# Refining a minibinder against an archaeal Gins51 C-terminal domain-containing protein

Target sequence, from a Hadesarchaea archaeon (possibly one domain of the protein): MKDLTVEELARLCEQEMTSAGLGKLPDGFAQDVCKLLENLRSEVERKGGLERKLAERQLTEATRLVRRLCSLRAVKILVFLMSGKVAENLLESEKSFLSQVEALLNKAVEEMVSEERIAIRIPSVCARRLVVFRIAVQQKIVGVDGRMYGPFTPGEVANLPEENAEILVKHGFAEEIHTR

Starting binder, 71 residues: SKRLIRMFSRIFRRLKRKANEDDPEVREIISELEELLKRGEDEDDDDVLHLISLRVGVLLYMLWEKIEESQ

The two are predicted to dock like this:
Amino acid sequence: MKDLTVEELARLCEQEMTSAGLGKLPDGFAQDVCKLLENLRSEVERKGGLERKLAERQLTEATRLVRRLCSLRAVKILVFLMSGKVAENLLESEKSFLSQVEALLNKAVEEMVSEERIAIRIPSVCARRLVVFRIAVQQKIVGVDGRMYGPFTPGEVANLPEENAEILVKHGFAEEIHTR
Amino acid sequence: SKRLIRMFSRIFRRLKRKANEDDPEVREIISELEELLKRGEDEDDDDVLHLISLRVGVLLYMLWEKIEESQ
């Protein structure tokens, strides 16, 4: 209804500092912030003397308050994420932020697991090959990755560590399936 | 969770070393952080721990902001 003001931004920041969870922001808040900042920038360009100085101070304060509000909310969002709790009142940009943080955390975990696997697997990194069995293998085999494979029947397809697959193909038990 | 409380305690100790404790606002933030972090270490209710963590996060941001202003 009313245009967003610097005073309203300040009040929203205070509410965010005191509320337990994320405060509810009005629909279209992001657009209202953009409009406020654009209007203040226009006033700085258009006005002179004292009026320009006042507009410059308001633009500086609005920018500071937006940064502060976003930062307070981001901290809370990260707490919800790390606690495994569902947050309410997220802006669309904040949903995007949360998704990106989740993706980065998953990537970091994957990288740590990869480094750990390298350290554990000093002998080798198991590349895999897809094979089809031509002869039954009635016993389970221990792969170079420490997993048990089999038993296998003729026609069965398996995705095996490269070293295991090479041995089976060399001895005629399986045939490599080319996936290129 | 208590792992989050312990992580915040580490961040707090780091920020506290940089803080200007002559500032009454900084002293209030530090006092509340100390109380909440101590309570969080002894708290078993996950919902209460979550509320403590939310408040600690806000207070840590405010403390960081005060440190940045003084530099």

The site was mostly helical. The binder's third helix lay across target Met17, Leu72, Val79 and Phe80, with salt bridges at either end to target Arg68 and Lys85. Its first helix covered target Val79 and Met82. Every structure and binding effect described here was computed, not measured. All substitutions were in the binder, and target residues are labelled as such.

## Round 1: Leu54Ile/Met62Leu

Leu54 rested against target Lys76, Val79 and Phe80, and Met62 against target Met17. The pair came out ahead of the start in the prediction and was kept.

Ile54 held the same neighbours and added target Ala20, while Leu62 stayed on target Met17. Nearby packing shifted too, bringing Tyr61 against target Arg68. Isoleucine branches closer to the backbone and may have fitted better, though either substitution could have been responsible.

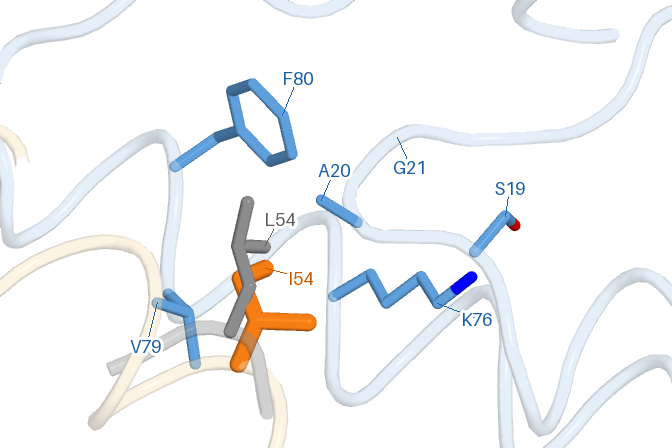
Leu54Ile is shown near target Ala20, Lys76, Val79 and Phe80, with the old side chain gray, the new one orange and target residues blue. Only one of the repeated predictions is pictured each time, with dashes for its possible hydrogen bonds; some don't hold up in repeat predictions, and the text doesn't count them.

## Round 2: Ile54Val/Glu65Asp

Ile54 touched target Ala20, Lys76, Val79 and Phe80, and Glu65 formed a salt bridge with target Arg68. The prediction put this variant behind the best design so far.

Asp65 kept the bridge, but Val54 lost target Val79 and Phe80. With one carbon fewer, valine probably could not span that hydrophobic patch.

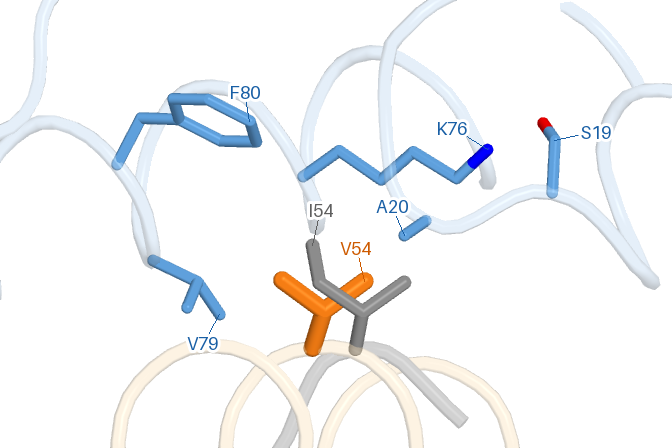
Ile54Val is shown among target Ala20, Lys76, Val79 and Phe80.

## Round 3: Ser1Asn/Glu35Lys/His50Leu

Ser1 grazed target Ser83, and Glu35 had no steady target contact. His50 lay against target Phe80, Ser83 and Lys85, hydrogen-bonding to the serine. This combination came out behind in the prediction.

Neither Asn1 nor Lys35 engaged the target. Leu50 retained target Phe80 and Lys85, but its nonpolar side chain could not make the hydrogen bond, a plausible cost. Asp46 also lost its salt bridge to target Lys85.

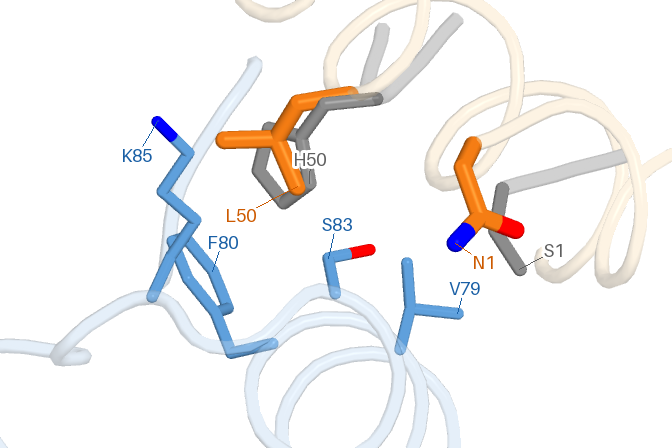
His50Leu and Ser1Asn appear with target Val79, Phe80, Ser83 and Lys85.

## Round 4: Leu4Tyr/Tyr61Ser/Glu65Ile

Leu4 sat on target Val79 and Met82, Tyr61 covered target Arg68, Ser71 and Leu72, and Glu65 paired with that arginine. The variant fell far behind in the prediction.

No reliable bound arrangement emerged, so its contacts could not be read. Removing a ring and a negative charge beside target Arg68 may have contributed.

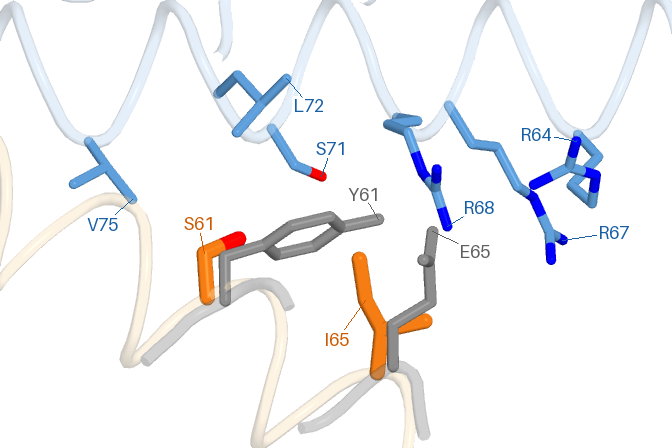
Tyr61Ser and Glu65Ile are drawn near target Arg68, Ser71 and Leu72.

## Round 5: Leu4Met/His50Gln/Gly57Met

Leu4 contacted target Val79 and Met82, His50 hydrogen-bonded to target Ser83, and Gly57 just reached target Val75. In the prediction, these substitutions came out far behind.

The binder could not be placed with confidence, leaving the cause uncertain. Glycine has no side chain, so methionine at 57 might have crowded the interface.

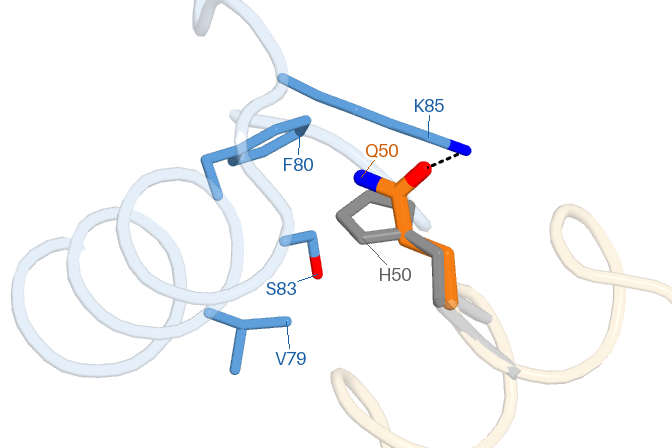
His50Gln is shown beside target Val79, Phe80, Ser83 and Lys85.

## Round 6: Asp46Asn/Ser53Gly

Asp46 made a salt bridge with target Lys85, while Ser53 brushed target Val79. The pair came out ahead in the prediction, giving a new best design so far.

Asn46 hydrogen-bonded to the backbone of target Ser83, and Gly53 remained marginal. Unlike a carboxylate, an amide can donate a hydrogen bond, which may have suited this edge of the site. Neither substitution was tried alone.

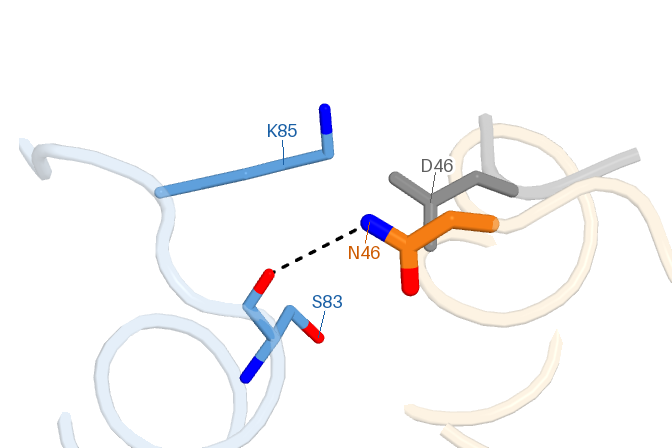
Asp46Asn appears beside target Ser83 and Lys85.

## Round 7: Leu51Val/Glu65Tyr

Leu51 lightly touched target Ala20, and Glu65 paired with target Arg68. The prediction left this design far behind.

Val51 had no steady contact, Tyr65 only skimmed target Arg64 and Arg68, and Met7 lost its packing against target Met82. Giving up the salt bridge was a likely cause, since tyrosine offers arginine no opposite charge.

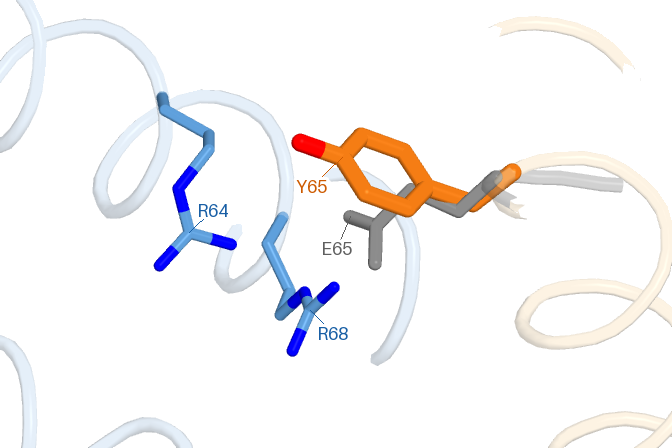
Glu65Tyr is drawn with target Arg64 and Arg68.

## Round 8: Leu51Glu/Ile54Leu

Leu51 grazed target Ala20, while Ile54 nestled among target Ala20, Lys76, Val79 and Phe80. Together the substitutions came out behind in the prediction.

Glu51 found no steady partner, and Leu54 lost target Ala20. This mirrored round 1 and suggested a preference for isoleucine's shape, although the new charge could also have mattered.

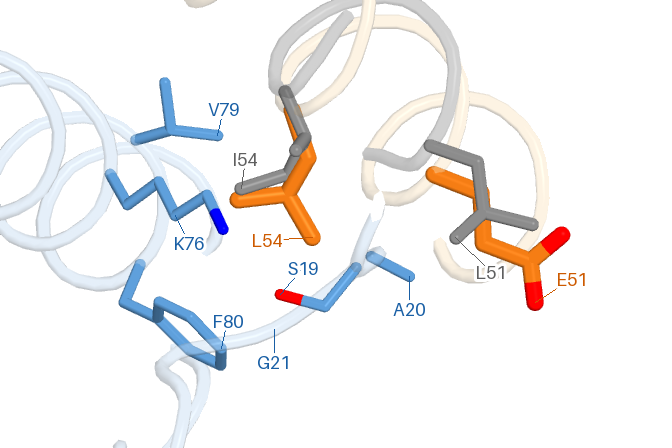
Ile54Leu and Leu51Glu are shown near target Ala20, Lys76, Val79 and Phe80.

## Round 9: Asn46Asp/Tyr61Phe

Asn46 hydrogen-bonded to the backbone of target Ser83, and Tyr61 lay on target Arg68, Ser71 and Leu72. The predicted result was behind the best design so far.

Phe61 kept the same neighbours. Asp46 lost the hydrogen bond without recovering its earlier salt bridge, which may explain the result, though a role for the tyrosine hydroxyl could not be excluded.

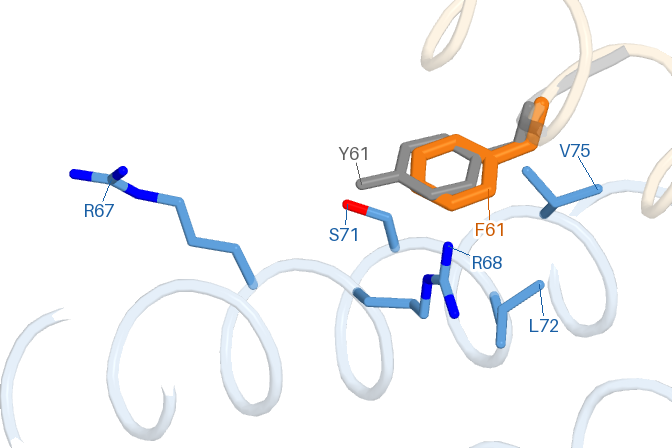
Tyr61Phe appears among target Arg68, Ser71 and Leu72.

## Round 10: Leu51Met/Arg55Trp/Tyr61Gln

Leu51 brushed target Ala20, Arg55 hydrogen-bonded to the backbone of target Met17, and Tyr61 covered target Arg68, Ser71 and Leu72. This set finished behind in the prediction.

Met51 settled on target Ala20, and Trp55 on target Thr18, Ser19 and Ala20. Gln61 lost target Arg68, although Glu65 now packed against it. The added packing apparently did not repay the loss of the hydrogen bond and the ring at 61.

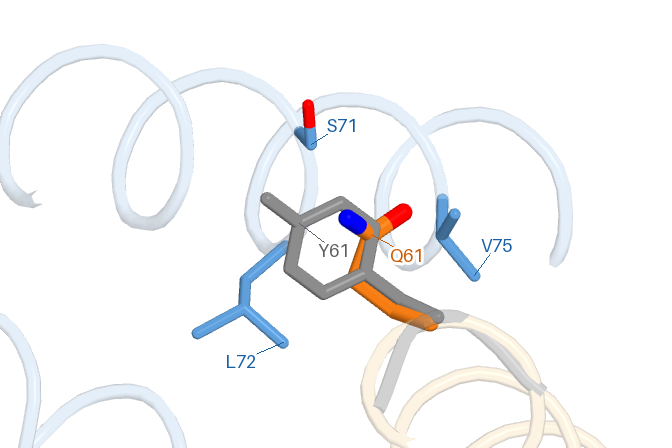
Tyr61Gln is shown near target Ser71, Leu72 and Val75, with the old binder overlaid on the new pose.

## Round 11: Leu4Ser/Glu65Lys

Leu4 rested on target Val79 and Met82, and Glu65 bridged to target Arg68. The pair came out far behind in the prediction.

Ser4 scarcely reached target Met82, and Lys65 made no steady contact. Both were plausible costs: serine supplied little hydrophobic surface, and lysine put a positive charge near an arginine.

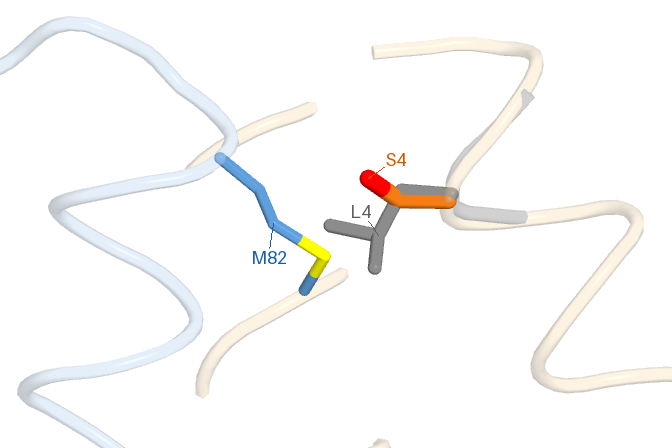
Leu4Ser is drawn beside target Met82, with the old binder overlaid on the new pose.

## Round 12: Glu65Asp/Glu69Arg

Glu65 paired with target Arg68, whereas Glu69 had no lasting target contact. The prediction placed the variant behind.

Asp65 preserved the salt bridge, but Arg69 sat close to target Arg64 and Arg68. Repulsion between these positive charges probably contributed, and the shorter acid may have too.

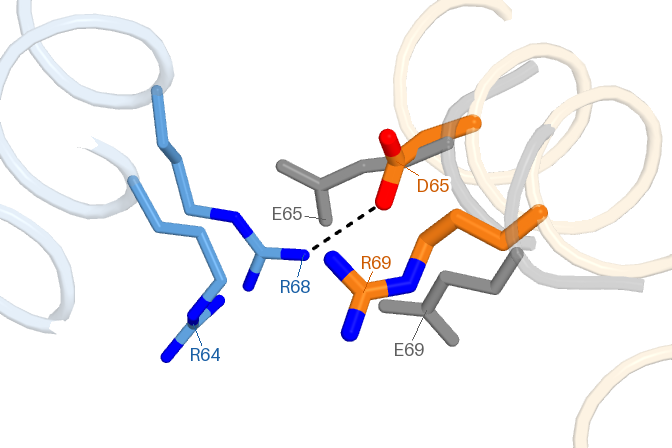
Glu65Asp and Glu69Arg appear with target Arg64 and Arg68.

## Round 13: Leu4Val/Met7Phe/Glu34Arg

Leu4 touched target Val79 and Met82, Met7 shared that methionine, and Glu34 had no steady target partner. The trio came out ahead in the prediction and was carried forward.

Val4 and Phe7 both lay against target Met82, and Arg3 gained a hydrogen bond to its backbone. Arg34 made no steady contact. Aromatic rings often pack well on methionine, and a smaller residue at 4 may have made room, but the contributions were not separated.

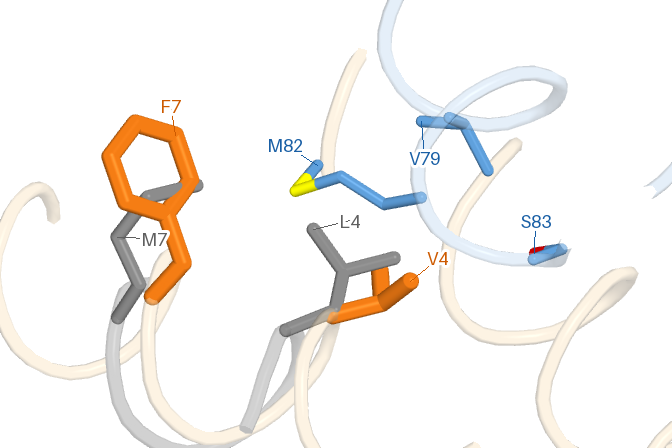
Leu4Val and Met7Phe are shown with target Val79, Met82 and Ser83.

## Round 14: Phe7His/Glu65Asp

Phe7 leaned on target Met82, and Glu65 paired with target Arg68. In the prediction, this design landed far behind.

Asp65 again held the bridge, but His7 only grazed target Met82, and Arg3 lost its hydrogen bond. The more polar ring probably suited methionine poorly. Still, every variant containing Asp65 had fallen behind, so keeping the bridge did not prove that shortening the acid was harmless.

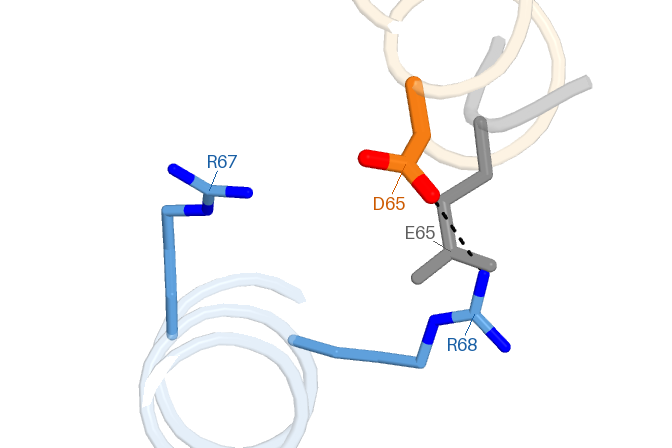
Glu65Asp is drawn beside target Arg67 and Arg68.

## Round 15: Asn46His/Leu51His

Asn46 hydrogen-bonded to the backbone of target Ser83, and Leu51 skimmed target Ala20. The two histidines came out behind in the prediction.

His46 kept the bond and added packing against target Lys85, while His51 remained peripheral. The contacts did not explain this result.

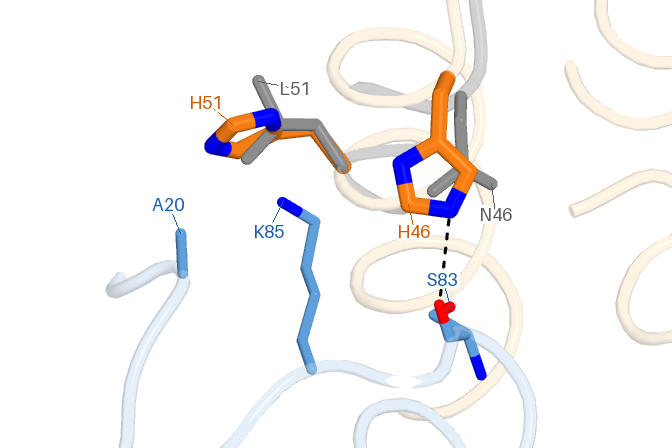
Asn46His and Leu51His appear with target Ala20, Ser83 and Lys85.

## Round 16: Phe7Ile/Ile54Ala

Phe7 covered target Met82, and Ile54 sat among target Ala20, Lys76, Val79 and Phe80. The prediction put the pair far behind the best design so far.

Both replacements made only glancing contact with those partners, and His50 lost its hydrogen bond to target Ser83. New contacts from Ser1 and Val4 apparently could not offset shrinking two hydrophobic side chains.

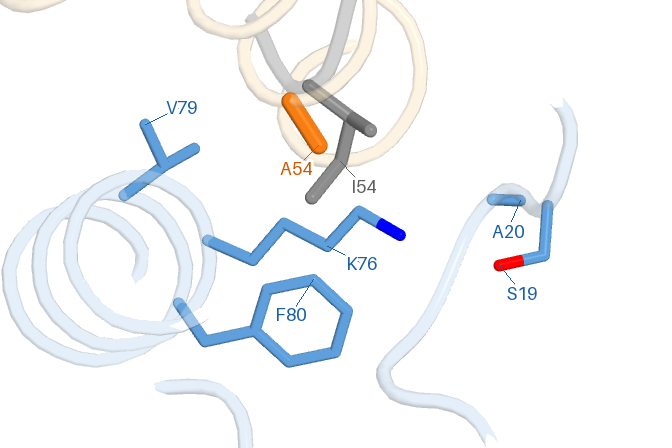
Ile54Ala is shown among target Ala20, Lys76, Val79 and Phe80.

## The final design and what the target wants

The best design overall came from round 13: SKRVIRFFSRIFRRLKRKANEDDPEVREIISELRELLKRGEDEDDNDVLHLIGIRVGVLLYLLWEKIEESQ

It carried Leu4Val/Met7Phe/Glu34Arg/Asp46Asn/Ser53Gly/Leu54Ile/Met62Leu and came out far ahead of the start in the prediction, with a confidently modelled interface.

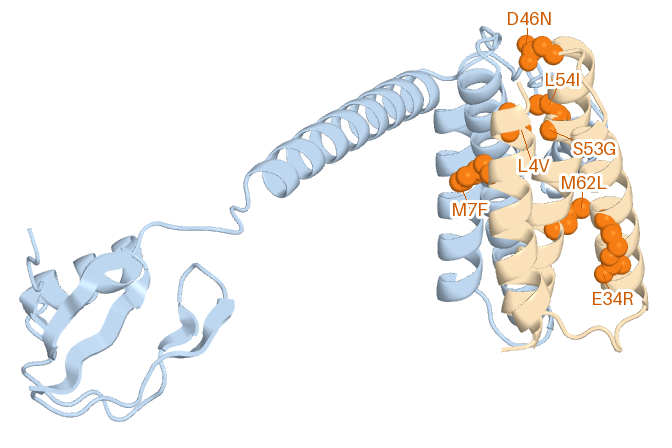
The final complex is shown with the target pale blue, the binder pale orange and side chains that differ from the start as orange spheres.

Because substitutions always came in groups, preferences at single positions remain inferences. In the centre, the predictions favored well-fitted hydrophobic side chains: isoleucine at 54, reaching from target Ala20 to Phe80, with Val58 and Leu62 on target Met17. On the first helix, they favored Val4 with Phe7 against target Met82, alongside the unchanged Phe8 on target Val79.

At one end, they favored hydrogen bonds from Asn46 and His50 to target Ser83, with the unchanged Asp47 pairing with target Lys85. At the other, they favored an aromatic Tyr61 and a negatively charged Glu65 against target Arg68.

The predictions argued against smaller side chains at 54, polar ones at 4 or 7, losing the hydrogen bond at 50 or the acid at 65, and placing positive charge at 65 or 69 beside the target's arginines.